# Editing a minibinder against a Ketobacter heme oxygenase

The starting design is a 66-residue minibinder that rests three helices and a phenylalanine-rich tail against heme oxygenase from an unclassified Ketobacter. All structures and binding effects here are inferred by computation rather than observed.

Target sequence, possibly one domain of the protein: MSQFRQLLKQSIAGPHKRLEDLAVMKVYSNGNASLDQYLAVTEGLYEFWINHQPRTDRLPNRFHQFYSRYLSALEQDVGERRTAHAKTPVNEIAFFYVLLGSGLGARVIRQRYQDNTLPQKNIDHLAQNSAPLWKTFIAEQLNTVPESEHGAITGEAHHLFTTLYNNIVTI

Starting binder: KKKKLTKEERKEVIKKLEELMKSGDEDGALDLLYDFINEGVDDDSIDEVLDAASNEFYYFIFFFFF

Backbone model:
């Protein structure tokens, strides 16, 4: 258990650090983003997530329902439905590690914007709904992954997070 | 249904998180936070604990992922 979880954490640590160090992400996460900066990050997240999809493989349907509702929340916050220019398939474990791993950060960010009228349905969704799924994911779902797949999955998680960084860095 | 924590109870959770982080047990700290959230504690208590933790610990533990 802990070895695969550690490989996942280590695989995204580099791109996670690069994302955290972006000036726009610092002000976004600290509650200090201007309206334009806040909306630009929200739009960047929407653009990133609509262009990736999890391969339907082994996770219960409630994970995919969580993702579908997250996209809907992003759409509502952006104020328009956008057409994906790609639907890049991602290993289901790598995909949900990156998506669900943001739940604690989302709660912190939500608290820092609690007195604002900014569109934050996507943040609320992550903050309210990720914790039970993350618990199940870490405790049960990671144990089902054969060791022979660990290298490829950690590579996909790294690539997915690097793509997220590349989407945000152009803001 | 949601349980309110006293100030003393919130301080105890923060202290446990500090001990785990000082010992290098980042996964244990994350698990404690997720267990805390899943126990049905009120949002104000969760938010206070997370804010204190985000100000005292490595910021990457609370930025979007882990």
């Amino acid at each position: 258990m802990s070895q695969f979880r550690q490989l996942l954490k280590q695989s995204i640590a580099g791109p996670h650090k690069r994302l955290e160090d972006l000036a726009v992400m610092k002000v976004y996460s600290n509650g200090n983003a201007s309206l334009d900066q806040y909306l630009a990050v929200t739009e960047g997240l929407y653009e990133f997530w609509i262009n990736h999809q999890p391969r339907t493989d082994r996770l219960p349907n409630r994970f995919h329902q969580f993702y579908s509702r997250y996209l809907s929340a992003l759409e509502q916050d952006v104020g328009e439905r956008r057409t994906a220019h790609a639907k890049t398939p991602v290993n289901e474990i790598a995909f949900f590690y990156v998506l669900l791993g943001s739940g604690l950060g989302a709660r912190v960010i939500r608290q820092r914007y609690q007195d604002n009228t900014l569109p934050q349905k996507n943040i609320d969704h992550l903050a309210q709904n990720s914790a039970p799924l993350w618990k199940t994911f870490i405790a049960e779902q990671l144990n089902t992954v054969p060791e022979s797949e660990h290298g490829a999955i950690t590579g996909e998680a790294h690539h997915l997070f690097t793509t997220l960084y590349n989407n945000i860095v152009t803001i | 249904k949601k349980k309110k924590l006293t100030k003393e109870e919130r301080k105890e959770v923060i202290k446990k998180l500090e001990e785990l982080m000082k010992s290098g047990d980042e996964d244990g700290a994350l698990d404690l936070l997720y267990d805390f959230i899943n126990e049905g504690v009120d949002d104000d208590s969760i938010d206070e604990v997370l804010d204190a933790a985000s100000n005292e610990f490595y910021y990457f533990i609370f930025f979007f992922f882990f």

On the binder's helix 2, E26, D27 and D31 form salt bridges with the target's R5 or K9, while Y34 lies against the target's L104, A131 and W134. Helix 3 presents acidic and nonpolar side chains to the target's R107, Q111 and R112. Helix 4 and the tail reach the target's H16, G101 and S102. All edits are to the binder.

## L30→K

What is the verdict on L30→K in helix 2? Favourable: predicted binding improves.

The leucine only grazes the target's R5 and L104, whereas the lysine packs against L104. Its long hydrocarbon stem may cover that leucine while leaving the charged tip in water. The binder's D27 and D35 lose salt bridges to the target's K9 and K135, yet K30 is carried forward.

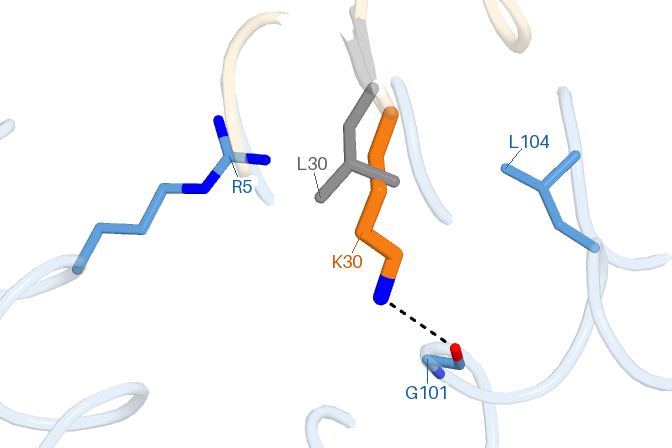
L30→K near the target's R5, G101 and L104, with the old side chain gray, the new one orange and target residues blue. Here and below, any dashes link polar atoms that lie close in one sampled model; the description keeps to bonds found in a majority of the models.

## Y34→W, D51→M and Y59→D

Does predicted binding go up, down or stay flat after Y34→W, D51→M and Y59→D? Down.

In helix 2, tryptophan extends the packing to the target's G103 and S130 but loses tyrosine's hydrogen bond to the L104 backbone. In helix 3, M51 lies against the target's V108, Q111 and R112, where aspartate only brushed Q111. Loop position 59 has no lasting contact either way. The binder's D27 also trades the target's R5 for K9 and M1. No single edit can be blamed, and none is kept.

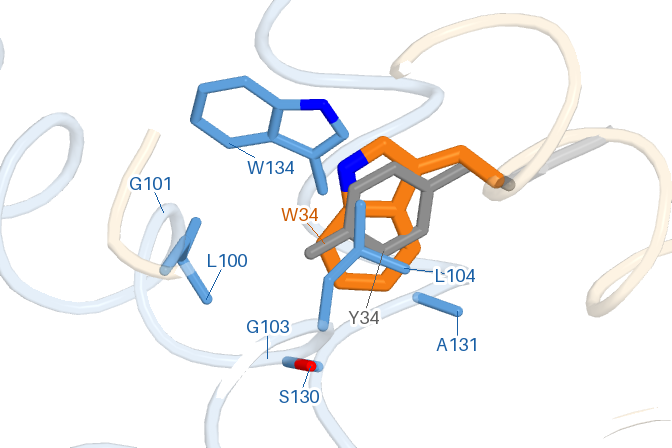
Y34→W among the target's G103, L104, S130, A131 and W134.

## Y59→F, F62→H and F65→Y

Can the Y59→F, F62→H and F65→Y variant out-bind the best design so far? No, it is predicted to roughly tie.

Position 59 stays clear of the target. In helix 4, F62 only skims the target's H16 and E20, while histidine hydrogen-bonds to E20 and, through its backbone, to H16. In the tail, Y65 keeps the target's F161 but exchanges H16 and L19 for S102. Gains and losses may cancel, and the edits are dropped.

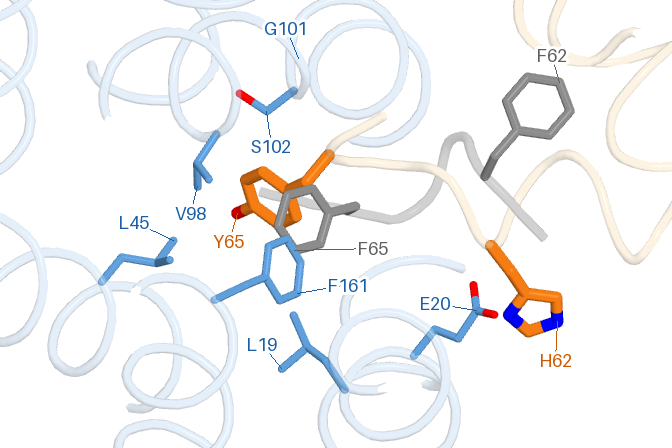
F65→Y and F62→H near the target's L19, E20, S102 and F161.

## D31→S

How does D31→S in helix 2 fare? Very unfavourably, with far weaker predicted binding.

The aspartate forms a salt bridge with the target's R5, which short, uncharged serine cannot replace. The variant has no reliable modelled placement, so its contacts are unknown, but the result suggests that this charge pair helps anchor the binder. D31 stays.

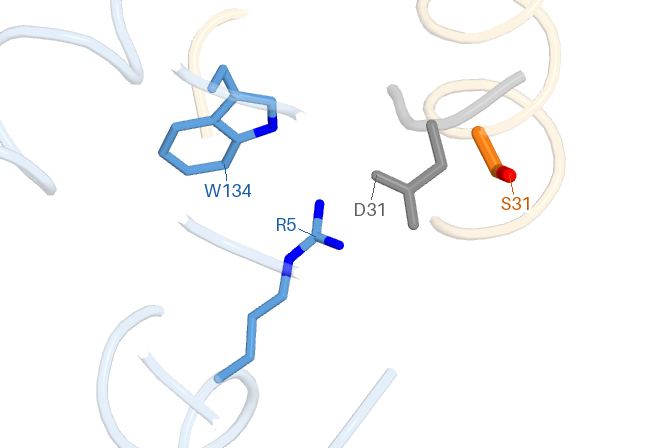
D31→S beside the target's R5 and W134.

## D31→E

Up, down or flat: where does predicted binding go after D31→E? Down.

Glutamate keeps the salt bridge to the target's R5, but the binder shifts and its Y34 loses the hydrogen bond to the target's L104 backbone. The extra methylene may push the helix out of place. Together with the serine result, this suggests that both charge and length matter, and D31 remains.

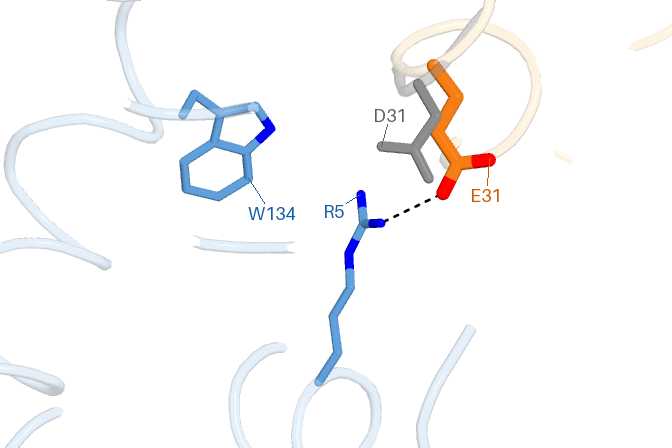
D31→E beside the target's R5 and W134.

## D51→M, S54→A and F66→P

Can D51→M, S54→A and F66→P together beat the best design so far? Yes, and by a large predicted margin.

On helix 3, M51 again lies across the target's V108, Q111 and R112, and A54 meets V108 where serine had no stable contact. At the tail's end, F66 had been just brushing the target's S102, whereas compact, rigid proline settles against I12, Y97, G101 and W134.

Better nonpolar fit in both areas plausibly explains the gain. The credit cannot be divided, and M51 also appeared in a weaker variant. All three edits are carried forward.

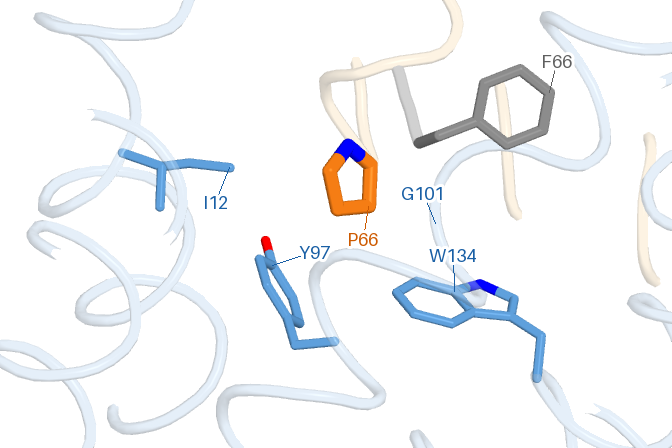
F66→P near the target's I12, Y97, G101 and W134, with the old binder laid onto the new pose.

## L33→M

What is the verdict on L33→M in helix 2? Neutral, with predicted binding about the same.

Both side chains rest on the target's L104, and either seems to supply the modest hydrophobic surface that suits it. Contacts shift elsewhere without net benefit, so L33 stays.

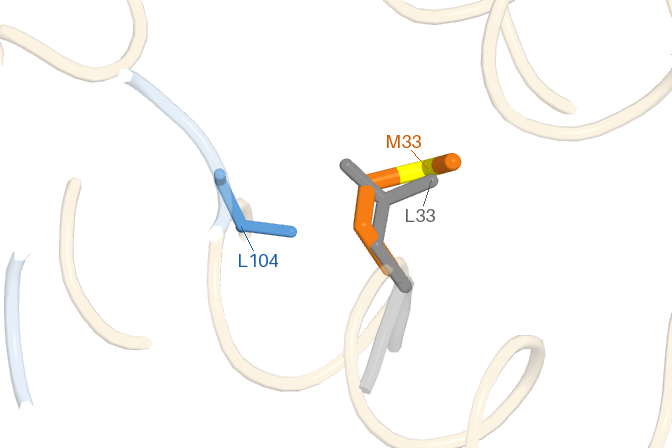
L33→M against the target's L104.

## F62→I

Does F62→I in helix 4 move predicted binding up, down or neither? Neither.

In the best design so far, F62 packs against the target's H16, E20, M25 and S29. Isoleucine holds none of these contacts, so the ring apparently contributes less than its footprint suggests. The edit is not kept.

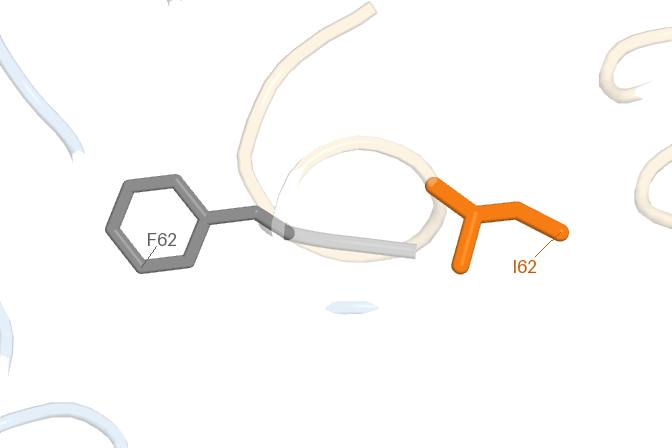
F62→I with the old binder laid onto the new pose and no target residue near enough to draw.

## Y34→V

Can the Y34→V variant out-bind the best design so far? No, the prediction is about even.

Valine still touches the target's L104, A131 and W134 from helix 2, but cannot make tyrosine's hydrogen bond to the L104 backbone. Nonpolar contact seems sufficient here, which also weakens that lost bond as an explanation for the earlier tryptophan variant. Y34 is retained.

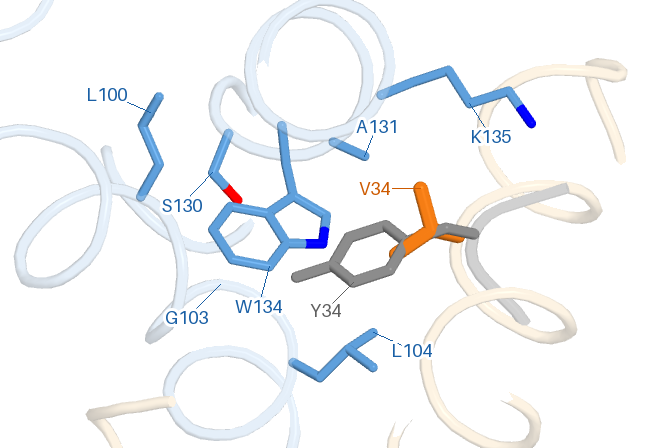
Y34→V among the target's L104, A131 and W134.

## E26→R, N38→D and L50→R

What is the verdict on E26→R, N38→D and L50→R? Strongly unfavourable: predicted binding falls sharply.

No trustworthy pose emerges, leaving only the old contacts to reason from. In helix 2, E26 pairs with the target's K9, and N38 donates a hydrogen bond to the A131 backbone. In helix 3, L50 packs against the target's R107 and V108. The arginines would put positive charge beside positive charge, and aspartate lacks asparagine's donor group. Any of these could hurt, and all are discarded.

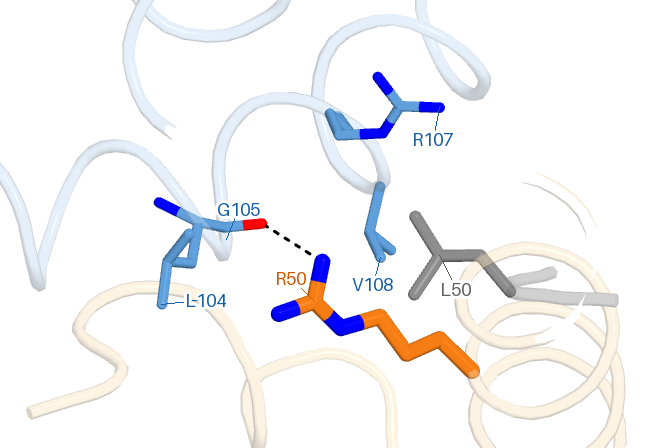
L50→R near the target's L104, G105, R107 and V108.

## Y59→L

Is predicted binding up, down or flat after Y59→L? Flat.

This loop tyrosine hardly reaches the target's E20, and leucine touches N30 instead. The position appears peripheral, with little to gain from the exchange. Y59 stays.

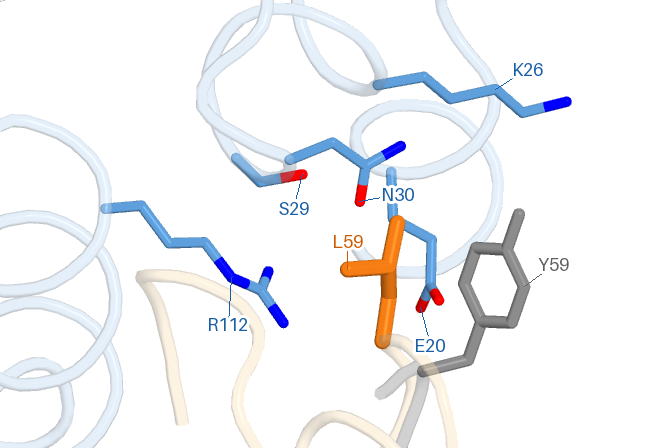
Y59→L near the target's E20, K26, S29 and N30.

## A53→I, F60→A and F62→K

Can A53→I, F60→A and F62→K outdo the best design so far? Yes, binding is predicted to improve.

Position 53 in helix 3 has no steady target contact before or after. In helix 4, small A60 fits against the target's S29 and V108, where phenylalanine made no lasting contact. K62 gives up the ring's broad packing but forms a salt bridge with the target's E20.

Closer approach and matched charge may outweigh the salt bridges lost between the binder's E26 and D27 and the target's K9 and R5, respectively. No edit is isolated, and all three are carried forward.

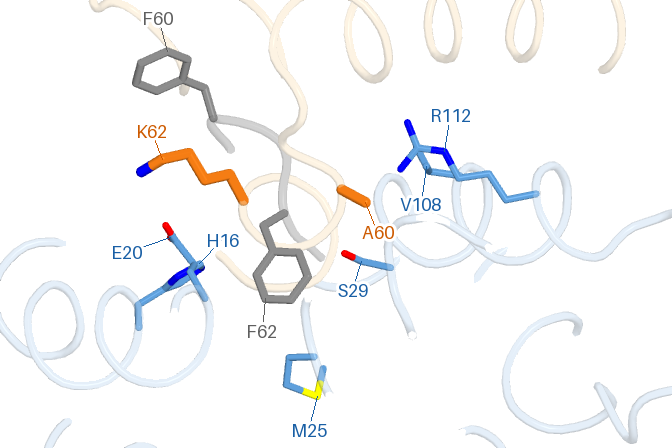
F62→K and F60→A near the target's E20, M25, S29 and V108.

## I61→F

How does I61→F in helix 4 come out? Neutral: predicted binding is essentially unchanged.

Isoleucine packs against the target's E20 and M25, while phenylalanine finds no stable partner. The binder's Y58 gains packing and a hydrogen bond with the target's N30, which may compensate. I61 remains.

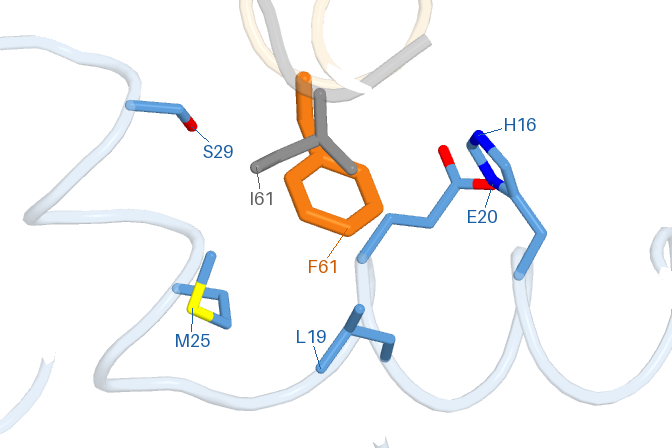
I61→F near the target's L19, E20 and M25.

## F65→D

Up, down or flat: what is predicted for F65→D in the tail? Down.

The ring lies against the target's H16, L19, F161 and L164, a largely hydrophobic patch. Aspartate retains only H16, and the binder's L50 and A60 also lose contacts. Replacing that packing with a small charged group probably costs binding in this setting, so F65 stays.

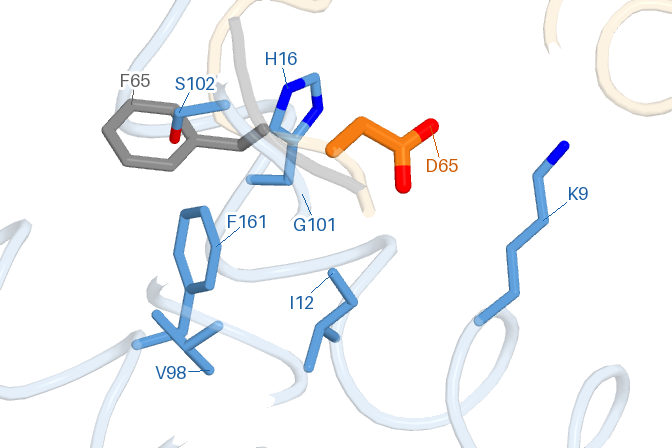
F65→D near the target's H16, G101, S102 and F161.

## D27→E, N55→Q and F64→L

Can the D27→E, N55→Q and F64→L variant out-bind the best design so far? No, it is predicted to fall short.

E27 in helix 2 keeps its contacts with the target's M1 and K9 and adds a salt bridge to R5. Q55 in helix 3 loses asparagine's hydrogen bond to the target's R112. In helix 4, F64 packs against the target's S102, G105, A106, I109, I123 and L126, but leucine keeps only the G105 packing and a backbone hydrogen bond to S102. An underfilled pocket is a plausible, unisolated cause. None of the edits is kept.

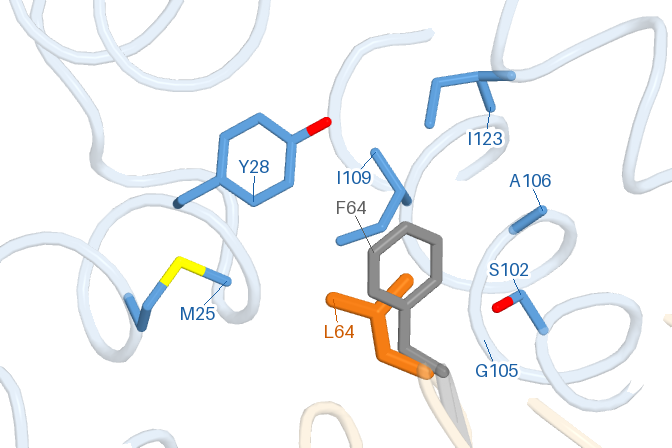
F64→L among the target's S102, G105, A106, I109 and I123.

## L50→K, K62→A and F65→P

What is the verdict on L50→K, K62→A and F65→P? Very unfavourable, with much weaker predicted binding.

The variant cannot be placed with confidence. Lysine would bring charge to where L50 meets the target's L104, R107 and V108. Alanine cannot pair with the target's E20, and proline would remove the tail's ring from L19, F161 and L164 while constraining the backbone. Both variants with a positive residue at 50 fare badly, though each carries other edits. This set is dropped.

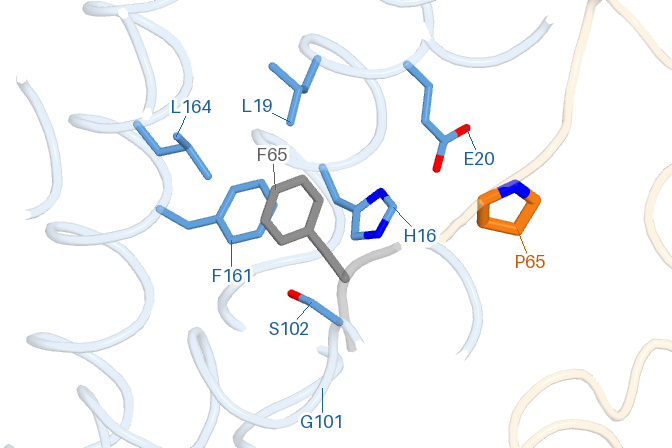
F65→P near the target's H16, L19, F161 and L164, with the variant laid onto the earlier design's pose.

## I61→F, K62→V and F65→D

Does predicted binding rise, fall or hold after I61→F, K62→V and F65→D? It holds about level.

F61 moves from the target's E20 and M25 to L104, and V62 exchanges the E20 salt bridge for packing on H16. D65 again touches only H16. The binder's F63 gains contacts with the target's S102 and A106 and a backbone hydrogen bond to H16. Since F65→D alone is unfavourable, rearranged neighbours may be making up the loss. The best design so far stands.

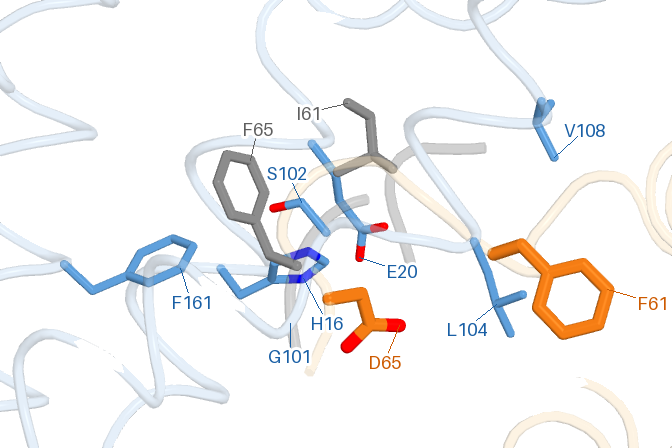
F65→D and I61→F near the target's H16, E20, L104 and F161.

## A54→L

Can A54→L in helix 3 improve on the best design so far? No, its predicted binding is weaker.

Both residues pack against the target's V108, so the contacts do not explain the decline. Leucine may be too bulky for a spot that alanine already fills. A54 is retained.

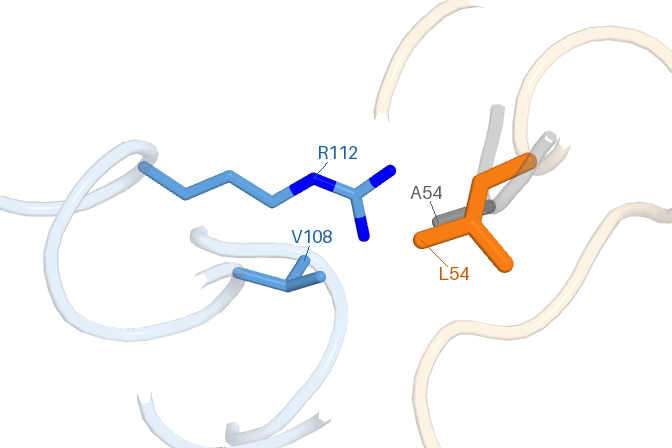
A54→L beside the target's V108 and R112.

## I46→V

What is the verdict on I46→V in helix 3? Neutral, with little change in predicted binding.

Isoleucine rests on the target's R107, which the shorter valine scarcely reaches. This contact seems to contribute little, and I46 stays.

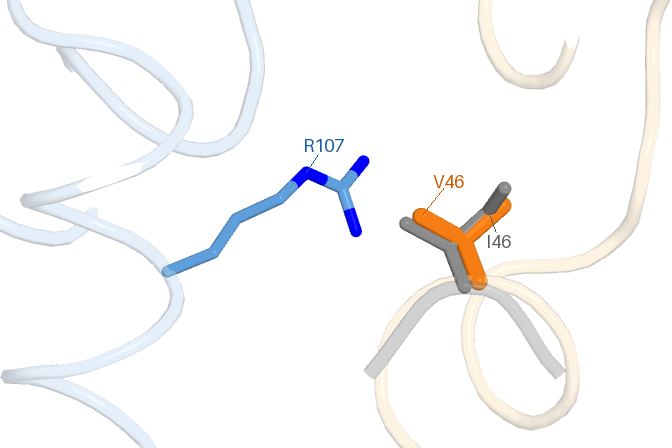
I46→V beside the target's R107.

## What this target wants from a binder

The best design overall carries L30→K, D51→M, A53→I, S54→A, F60→A, F62→K and F66→P. It is predicted to bind far better than the start, with a confidently modelled interface.

Final binder: KKKKLTKEERKEVIKKLEELMKSGDEDGAKDLLYDFINEGVDDDSIDEVLMAIANEFYYAIKFFFP

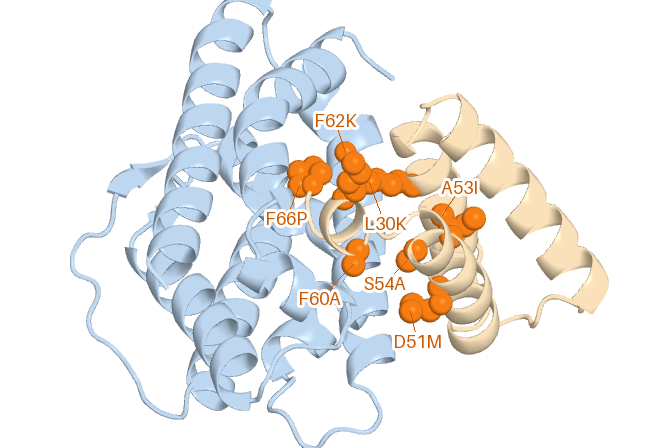
The final complex, with the target pale blue, the binder pale orange and side chains that differ from the start as orange spheres.

On helix 2, the predictions favour aspartate at 31, facing the target's R5, over either serine or glutamate. The target's L104 suits the stem of K30 and nonpolar side chains at 33 and 34, where methionine and valine, respectively, are tolerated.

On helix 3, they favour a hydrophobic face over the target's V108, made of L50, M51 and a small A54. The binder's D43 and D47 pair with the target's R107, though neither is tested by an edit.

In helix 4 and the tail, the favoured arrangement has a small residue at 60, lysine at 62 beside the target's E20, and proline at 66 against I12 and Y97. Phenylalanines at 64 and 65 fill the hydrophobic patches around the target's I109 and F161. Much of this evidence comes from combined edits, and positions 59, 61 and 62 accept alternatives.

The predictions argue against changing D31, enlarging A54 or making position 65 acidic on its own. More tentatively, they discourage positive charge at 50 and a smaller side chain at 64.